# Nanobody recognition of a Knr4/Smi1-like domain

The target is a Knr4/Smi1-like domain-containing protein from Stenotrophomonas, and the sequence used may represent one domain of it. The site combines charged helices, the short loop between them, and a longer loop from later in the chain.

Target sequence: MGMQPFAEWYPDSPLADVARRALTGTLDWCGVPGASEQAIVDAEKRLGVRLPKSYRDFLKVSNGFAMPGRFIDILLPVELIRPFGQDNEEIVQIRRELVVDPVVEAFEYHLDRAIQVSGTPQMGDDFILLDTHHSTALNECDAHLYSRVDIDWYASFAHLMAEKATFNL

Starting nanobody: QLQLVESGGGLVQAGGSMRLSCAASGTLTIDIMGWHRQAPGKQRELVAKINDEGAVYGDSVKGRFTISRDNTKNTVYLQMNSLKVEDTAVYYCAFGTDDDRDTEYWGQGTQVTVSS

A model of the two together, with the target as the first chain:
């Protein structure tokens, strides 16, 4: 589970207390106050990317979220999102070595530049990743659910969340 | 409110080049400009986008296509070199504003056909 390691690694985050309490099963709302516009802009500058509208809209409602009992059980505060390659070099290398055609399989070949928005950094096996180089709309980007078995594609963060809110992760 | 006028397009042989342009008229402050394309039977995909921080390219066109802009004319350009049959699609320009990310302004699309 990502919630307990998250609270241990980031104990000063407002989401840490929510994550600890969510494990008890007693919370009605497992979010935190939304991110300010400035917090989102600061993250965009740090990452060198424009965050997609559906993810930005989520962040303004809640700057991170705990989803007890889910496969992906923590969504990161915007201050902690990062390029996937920063903490997952082994996964990136393994996946890149399996790519046959880097143009056809561009997301897997460039997995290191995807933006990790879920899971405790340094400690996850499963991730929600944003692909800022592919999109079907100008203000969006493709989203992916990385798991041990598969990498599932979605047209946006909102599409991914809508499907996963209907099914247990 | 923005109105977008696309120009360019048409038929070109593989290996050739083509330049698309898209001009916006209106009073809104433009933050981002870009191109998407849609081939028959496929989802619309990013070709390139540009803002004050720089340009981002879809992986299938990187190194062959160049996006540029002229902010004095609110115009975005797409220079397409080394064209392949796989580049055949309807190309759409798109513009967005920073303070109204809910709204995207799209052109009507222009056909690009690359023959072998």
């Amino acid at each position: 589970m990502g919630m307990q390691p998250f609270a241990e690694w980031y104990p000063d985050s407002p989401l840490a207390d929510v994550a600890r309490r969510a494990l008890t099963g007693t919370l009605d709302w497992c979010g935190v106050p939304g991110a300010s516009e400035q917090a989102i802009v600061d993250a965009e500058k740090r990452l060198g990317v424009r965050l997609p509208k559906s993810y930005r809209d989520f962040l303004k409602v809640s700057n991170g979220f705990a989803m007890p009992g889910r496969f992906i059980d923590i969504l990161l505060p915007v201050e902690l999102i990062r390029p996937f390659g920063q903490d997952n070099e082994e996964i990136v290398q393994i996946r890149r070595e399996l790519v046959v055609d880097p143009v056809v399989e561009a997301f897997e070949y460039h997995l290191d530049r995807a933006i990790q928005v879920s899971g405790t950094p340094q400690m996850g096996d499963d991730f929600i990743l944003l692909d800022t180089h592919h999109s079907t709309a100008l203000n969006e980007c493709d989203a992916h659910l990385y798991s041990r078995v598969d990498i599932d594609w979605y047209a946006s963060f909102a599409h991914l969340m809508a499907e996963k809110a209907t099914f247990n992760l | 409110q923005l109105q977008l006028v696309e120009s360019g397009g048409g038929l070109v042989q593989a290996g050739g080049s083509m330049r698309l342009s898209c001009a916006a008229s209106g009073t809104l402050t433009i933050d981002i400009m870009g191109w998407h394309r849609q081939a028959p039977g496929k989802q619309r995909e990013l070709v390139a986008k540009i803002n004050d921080e720089g340009a981002v390219y879809g992986d299938s066109v990187k190194g062959r296509f160049t996006i540029s802009r002229d902010n004095t004319k609110n115009t975005v350009y797409l220079q397409m070199n080394s064209l392949k049959v796989e580049d055949t699609a309807v190309y759409y320009c798109a513009f967005g504003t920073d303070d109204d990310r809910d709204t995207e302004y799209w052109g009507q699309g222009t056909q690009v056909t690359v023959s072998s």

All structures here are predicted, and every effect comes from comparing computed interfaces rather than from measurement. Residues are numbered sequentially along each chain, not by an antibody scheme. Each variant is built on and compared with the template, the best design up to that point.

## CDR2 and CDR1 around target Leu138

The CDR2 mutation N51D is strongly disfavored by the calculation. Binder Asn51 has no consistent target contact, and with aspartate in its place the nanobody cannot be positioned reliably. The contacts do not explain why the added charge is so costly in this template.

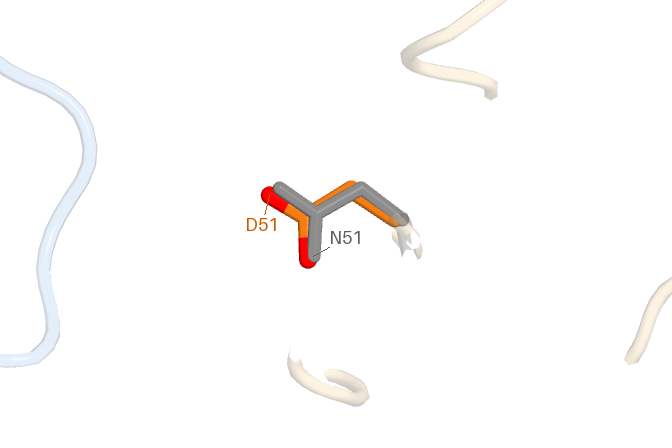
N51D overlaid on the template's pose, with the old side chain gray and the new one orange; target residues, blue in other close-ups, are too distant to appear. Dashes in these pictures mark polar contacts in a single prediction; the description keeps to bonds found in a majority of the models.

With K49L/G58V, also in CDR2, predicted affinity is much lower. Binder Lys49 rests against target Leu138, while binder Gly58 has no regular partner, and the variant yields no dependable complex. Losing the lysine's amino group or the glycine's backbone freedom could be responsible, but the effects cannot be separated.

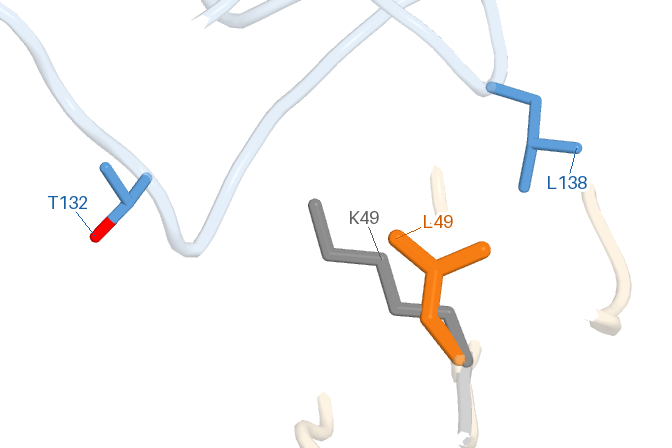
K49L overlaid on the template's pose, with target Thr132 and Leu138.

G34H in CDR1 sharply reduces predicted binding. Binder Gly34 only grazes target Leu138, and the histidine variant has no well-defined placement. There may be too little room for an imidazole ring beside the leucine.

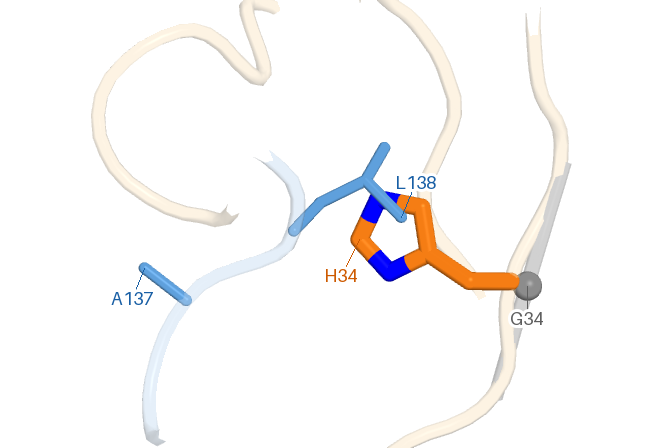
G34H overlaid on the template's pose, with target Ala137 and Leu138.

## CDR3 and the flanks of the long loop

Predicted binding is greatly reduced by D102I in CDR3. Binder Asp102 lies against target Lys53 and near the like-charged target Asp57. Isoleucine would remove that repulsion, yet no reliable complex emerges, suggesting that this charged helical surface suits a polar side chain better than a branched hydrocarbon.

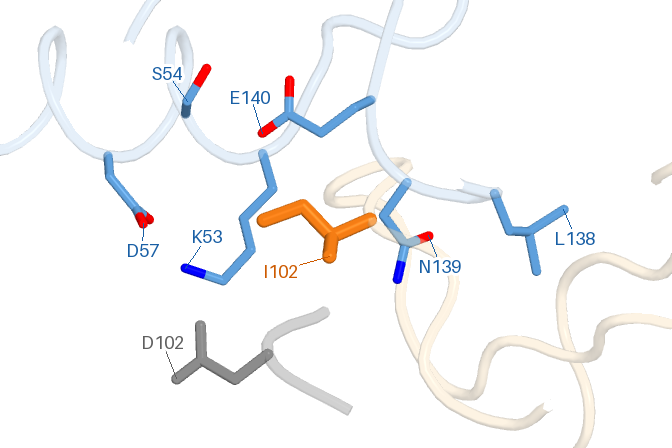
D102I overlaid on the template's pose, with target residues including Lys53, Asp57 and Asn139.

G34A/E104R, spanning CDR1 and CDR3, is heavily disfavored by the calculation. In the template, binder Glu104 contacts target Leu138 and Asn139, hydrogen bonding to the asparagine's side chain and backbone. The variant's orientation is uncertain, and either the charge reversal or the added methyl group near target Leu138 could be the cause.

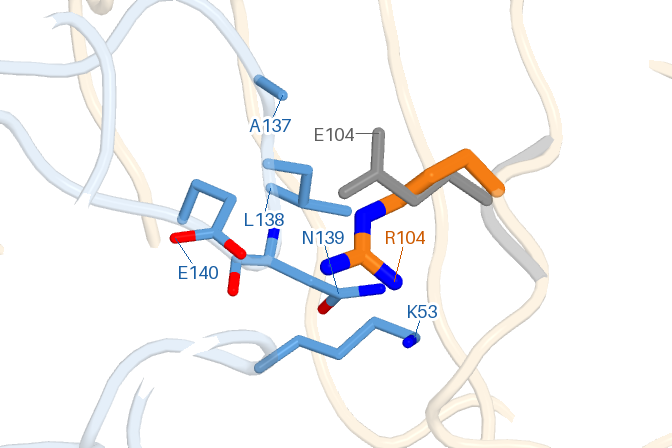
E104R overlaid on the template's pose, with target Lys53 and Ala137 to Glu140.

Y57T in CDR2 improves predicted binding and is carried into the template. Binder Tyr57 has no persistent target contact, whereas the smaller threonine brushes target His133. Binder Lys49 also gains a hydrogen bond to the backbone of target Thr132, so the benefit may be indirect, arising from how CDR2 settles against the long loop.

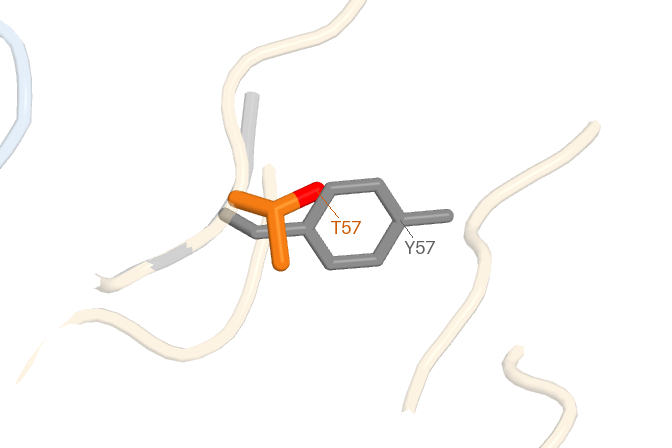
Y57T, with no target residue near enough to be drawn.

For E104V in CDR3, predicted affinity is far lower. Binder Glu104 now lies along target Ala137, Leu138 and Asn139, hydrogen bonding to the backbone of Leu138 and Asn139 and to the asparagine's side chain. Valine's side chain cannot form such bonds, and the variant lacks a dependable placement. This template appears to need the glutamate's reach or polarity.

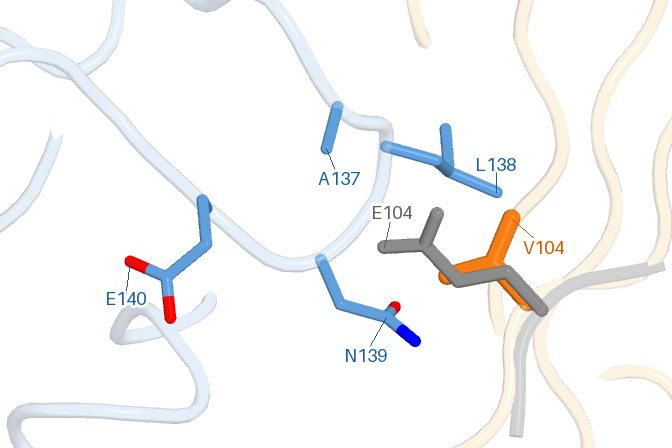
E104V overlaid on the template's pose, with target Ala137 to Glu140.

The calculation strongly disfavors R101D, another CDR3 mutation. Binder Arg101 forms a salt bridge with target Glu44, leans on target Arg56 and makes a backbone hydrogen bond to target Asn139. With aspartate, no convincing complex is obtained. Although target Arg50 and Arg56 might seem to invite an acid, the arginine's length and salt bridge probably outweigh their repulsion.

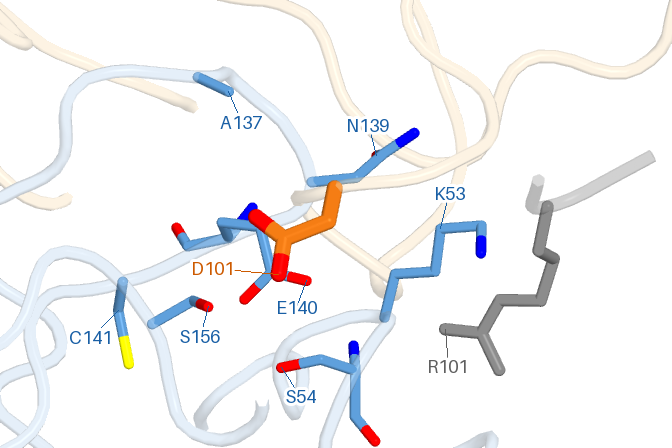
R101D overlaid on the template's pose, with target residues including Lys53, Asn139 and Glu140.

V56P in CDR2 leaves predicted binding much reduced. Binder Val56 sits against target His133, while the proline variant cannot be placed with confidence. Proline restricts the backbone and lacks an amide hydrogen, so it may distort this stretch of CDR2.

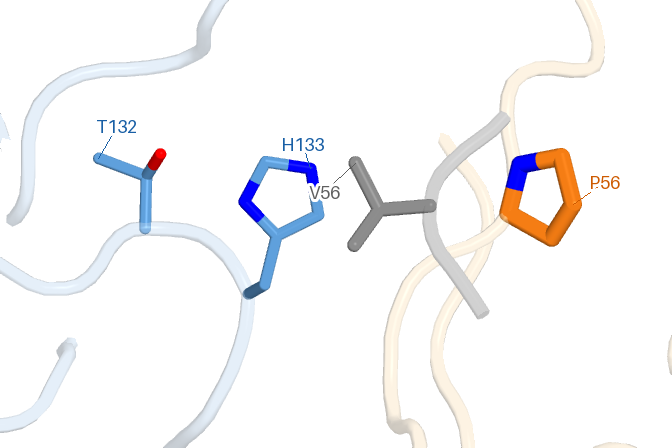
V56P with target Thr132 and His133.

## The surface around target Arg50

Predicted affinity is higher with E53Y in CDR2, and this variant becomes the template. Binder Glu53 makes only glancing contact with target Lys45, whereas tyrosine covers target Gly48, Val49 and Arg50. The nanobody also shifts: its Asp31 gains packing against target Arg50, and its framework Leu46 meets target Ser135 and Thr136. In exchange, binder His36 loses a hydrogen bond to Ser135 and contact with Thr136, and binder Arg44 loses its bond to the Thr136 backbone. The broad aromatic contact with the short loop plausibly helps offset these losses.

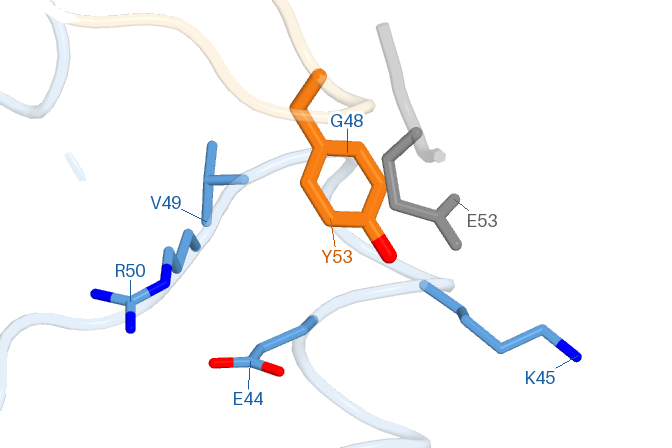
E53Y with target Glu44, Lys45, Gly48, Val49 and Arg50.

N51W/E104R, in CDR2 and CDR3, greatly lowers predicted affinity. In the shifted template, binder Asn51 touches target Arg50, while binder Glu104 contacts target Leu138 and hydrogen bonds to target Asn139. The variant has no trustworthy arrangement. Crowding by tryptophan and the charge reversal are both possible causes, and neither is isolated.

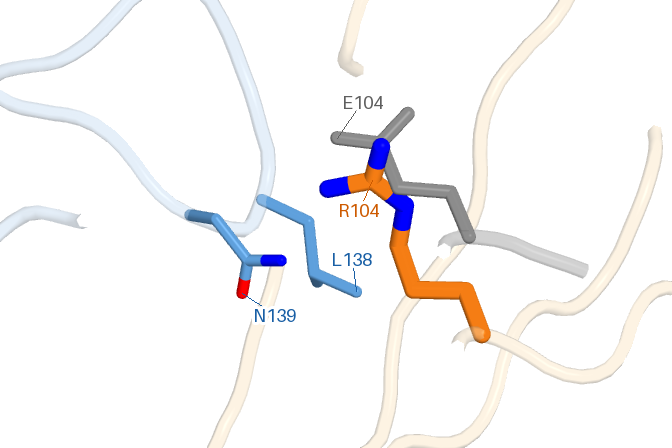
E104R with target Leu138 and Asn139.

N51D/G96V, in the same two loops, is strongly favored by the calculation, and both mutations are retained. Binder Asp51 keeps the contact with target Arg50 and adds a complementary charge, although no salt bridge is modelled. Binder Gly96 only skims target Leu138, while valine extends this light contact to target Arg50 and Asn139.

Elsewhere, binder Arg101 gains a salt bridge with target Glu37 and a backbone hydrogen bond to target Arg56. Binder Asp102 switches its salt bridge from target Lys53 to Arg56, and binder Glu104 loses its hydrogen bond to target Asn139. Since N51D alone is disfavored in the starting design, its effect probably depends on context, whether the new proximity to Arg50 or the accompanying valine. Neither mutation can be credited separately.

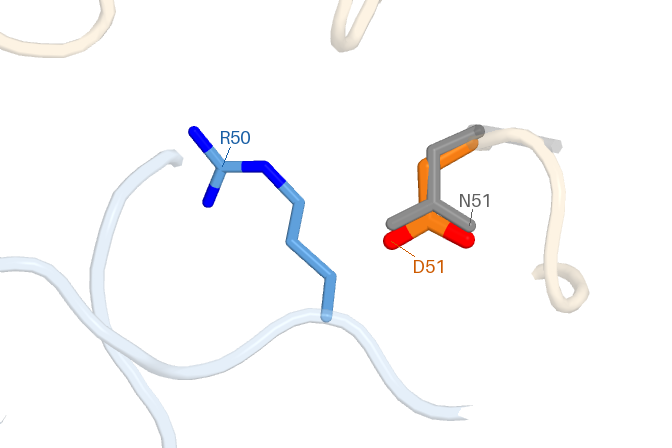
N51D with target Arg50.

With Y53H/E104Q, again in CDR2 and CDR3, predicted binding is sharply reduced. Both new side chains keep their predecessors' partners: target Glu44 and Gly48 to Arg50 for histidine, and target Leu138 for glutamine. However, binder Arg101 loses its salt bridges to target Glu37 and Glu44, and binder Lys49 loses its bond to the backbone of target Ala137. These polar losses may outweigh new packing of binder Leu46 and Val96 against Leu138, but cannot be assigned to either mutation.

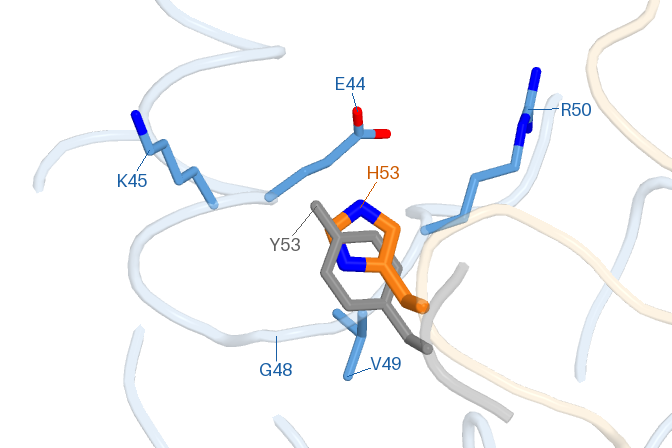
Y53H with target Glu44, Lys45, Gly48, Val49 and Arg50.

The CDR1 mutation I32S gives a far lower predicted affinity. Binder Ile32 spans target Arg50 and Leu138, whereas serine scarcely reaches the leucine. Binder Asp51 and Val56 also lose their packing against target Arg50 and His134, respectively, and binder Arg101 loses its backbone bond to target Arg56. The isoleucine's hydrophobic bulk seems to brace the nanobody between the two target loops.

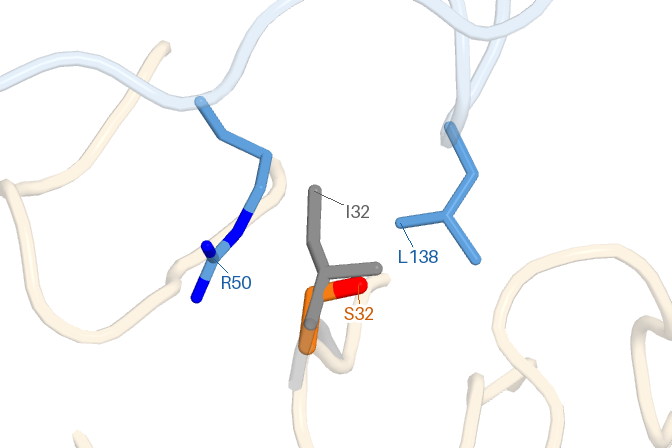
I32S with target Arg50 and Leu138.

## The histidine edge of the long loop

V56Y in CDR2 leaves predicted binding essentially unchanged, so the template keeps valine. Tyrosine preserves the contacts with target His133 and His134, reaches target Ser135, and hydrogen bonds to His134 and the Ser135 backbone. These additions bring no clear gain, perhaps because the new bonds merely replace bonds to water.

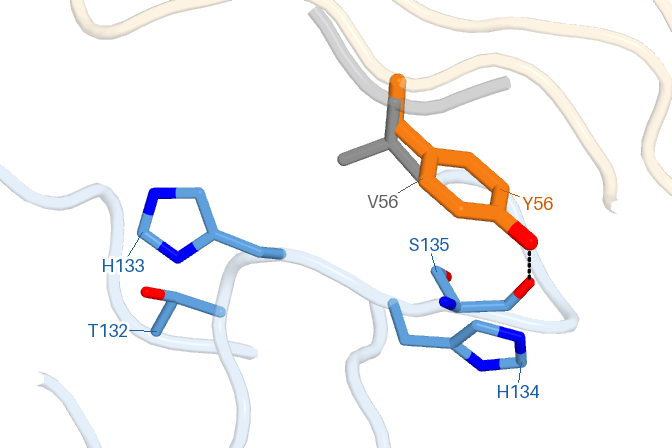
V56Y with target Thr132, His133, His134 and Ser135.

## The interface as a whole

The best design overall carries N51D/E53Y/Y57T/G96V. Its interface is confidently modelled, and its predicted binding is greatly improved over the start.

Final nanobody: QLQLVESGGGLVQAGGSMRLSCAASGTLTIDIMGWHRQAPGKQRELVAKIDDYGAVTGDSVKGRFTISRDNTKNTVYLQMNSLKVEDTAVYYCAFVTDDDRDTEYWGQGTQVTVSS

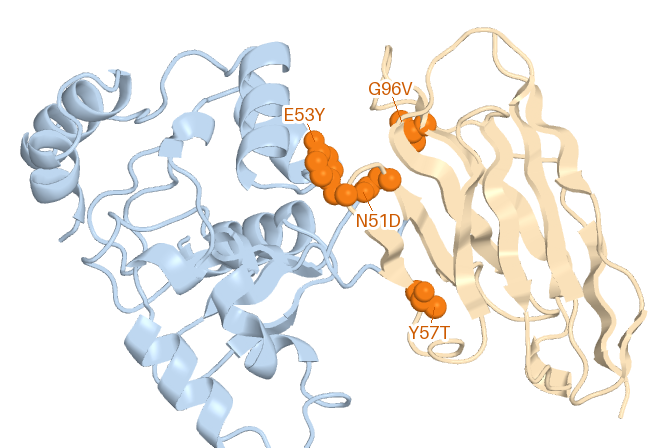
The final complex, with the target pale blue, the binder pale orange and side chains that differ from the start as orange spheres.

The predictions favor a binder that engages target Arg50 and Leu138 together. A hydrophobic side chain at binder position 32 links them, with binder Asp31, Asp51 and the aromatic Tyr53 surrounding the arginine. Asp51 is supported only together with Val96, in a design already carrying Tyr53 and the small Thr57. Along the long loop, the preferred binder has Lys49 donating hydrogen bonds to the target backbone, Glu104 beside the target leucine, and either valine or tyrosine at position 56. Against the helices, it keeps a long basic side chain at 101 for target Glu37 and Glu44, and an acid at 102 for target Arg56.

The calculations argue against serine at binder position 32, histidine at 34, proline at 56, charge reversal at 101, and branched hydrophobic replacements for the acids at 102 and 104. Additional contacts alone do not ensure a higher predicted affinity.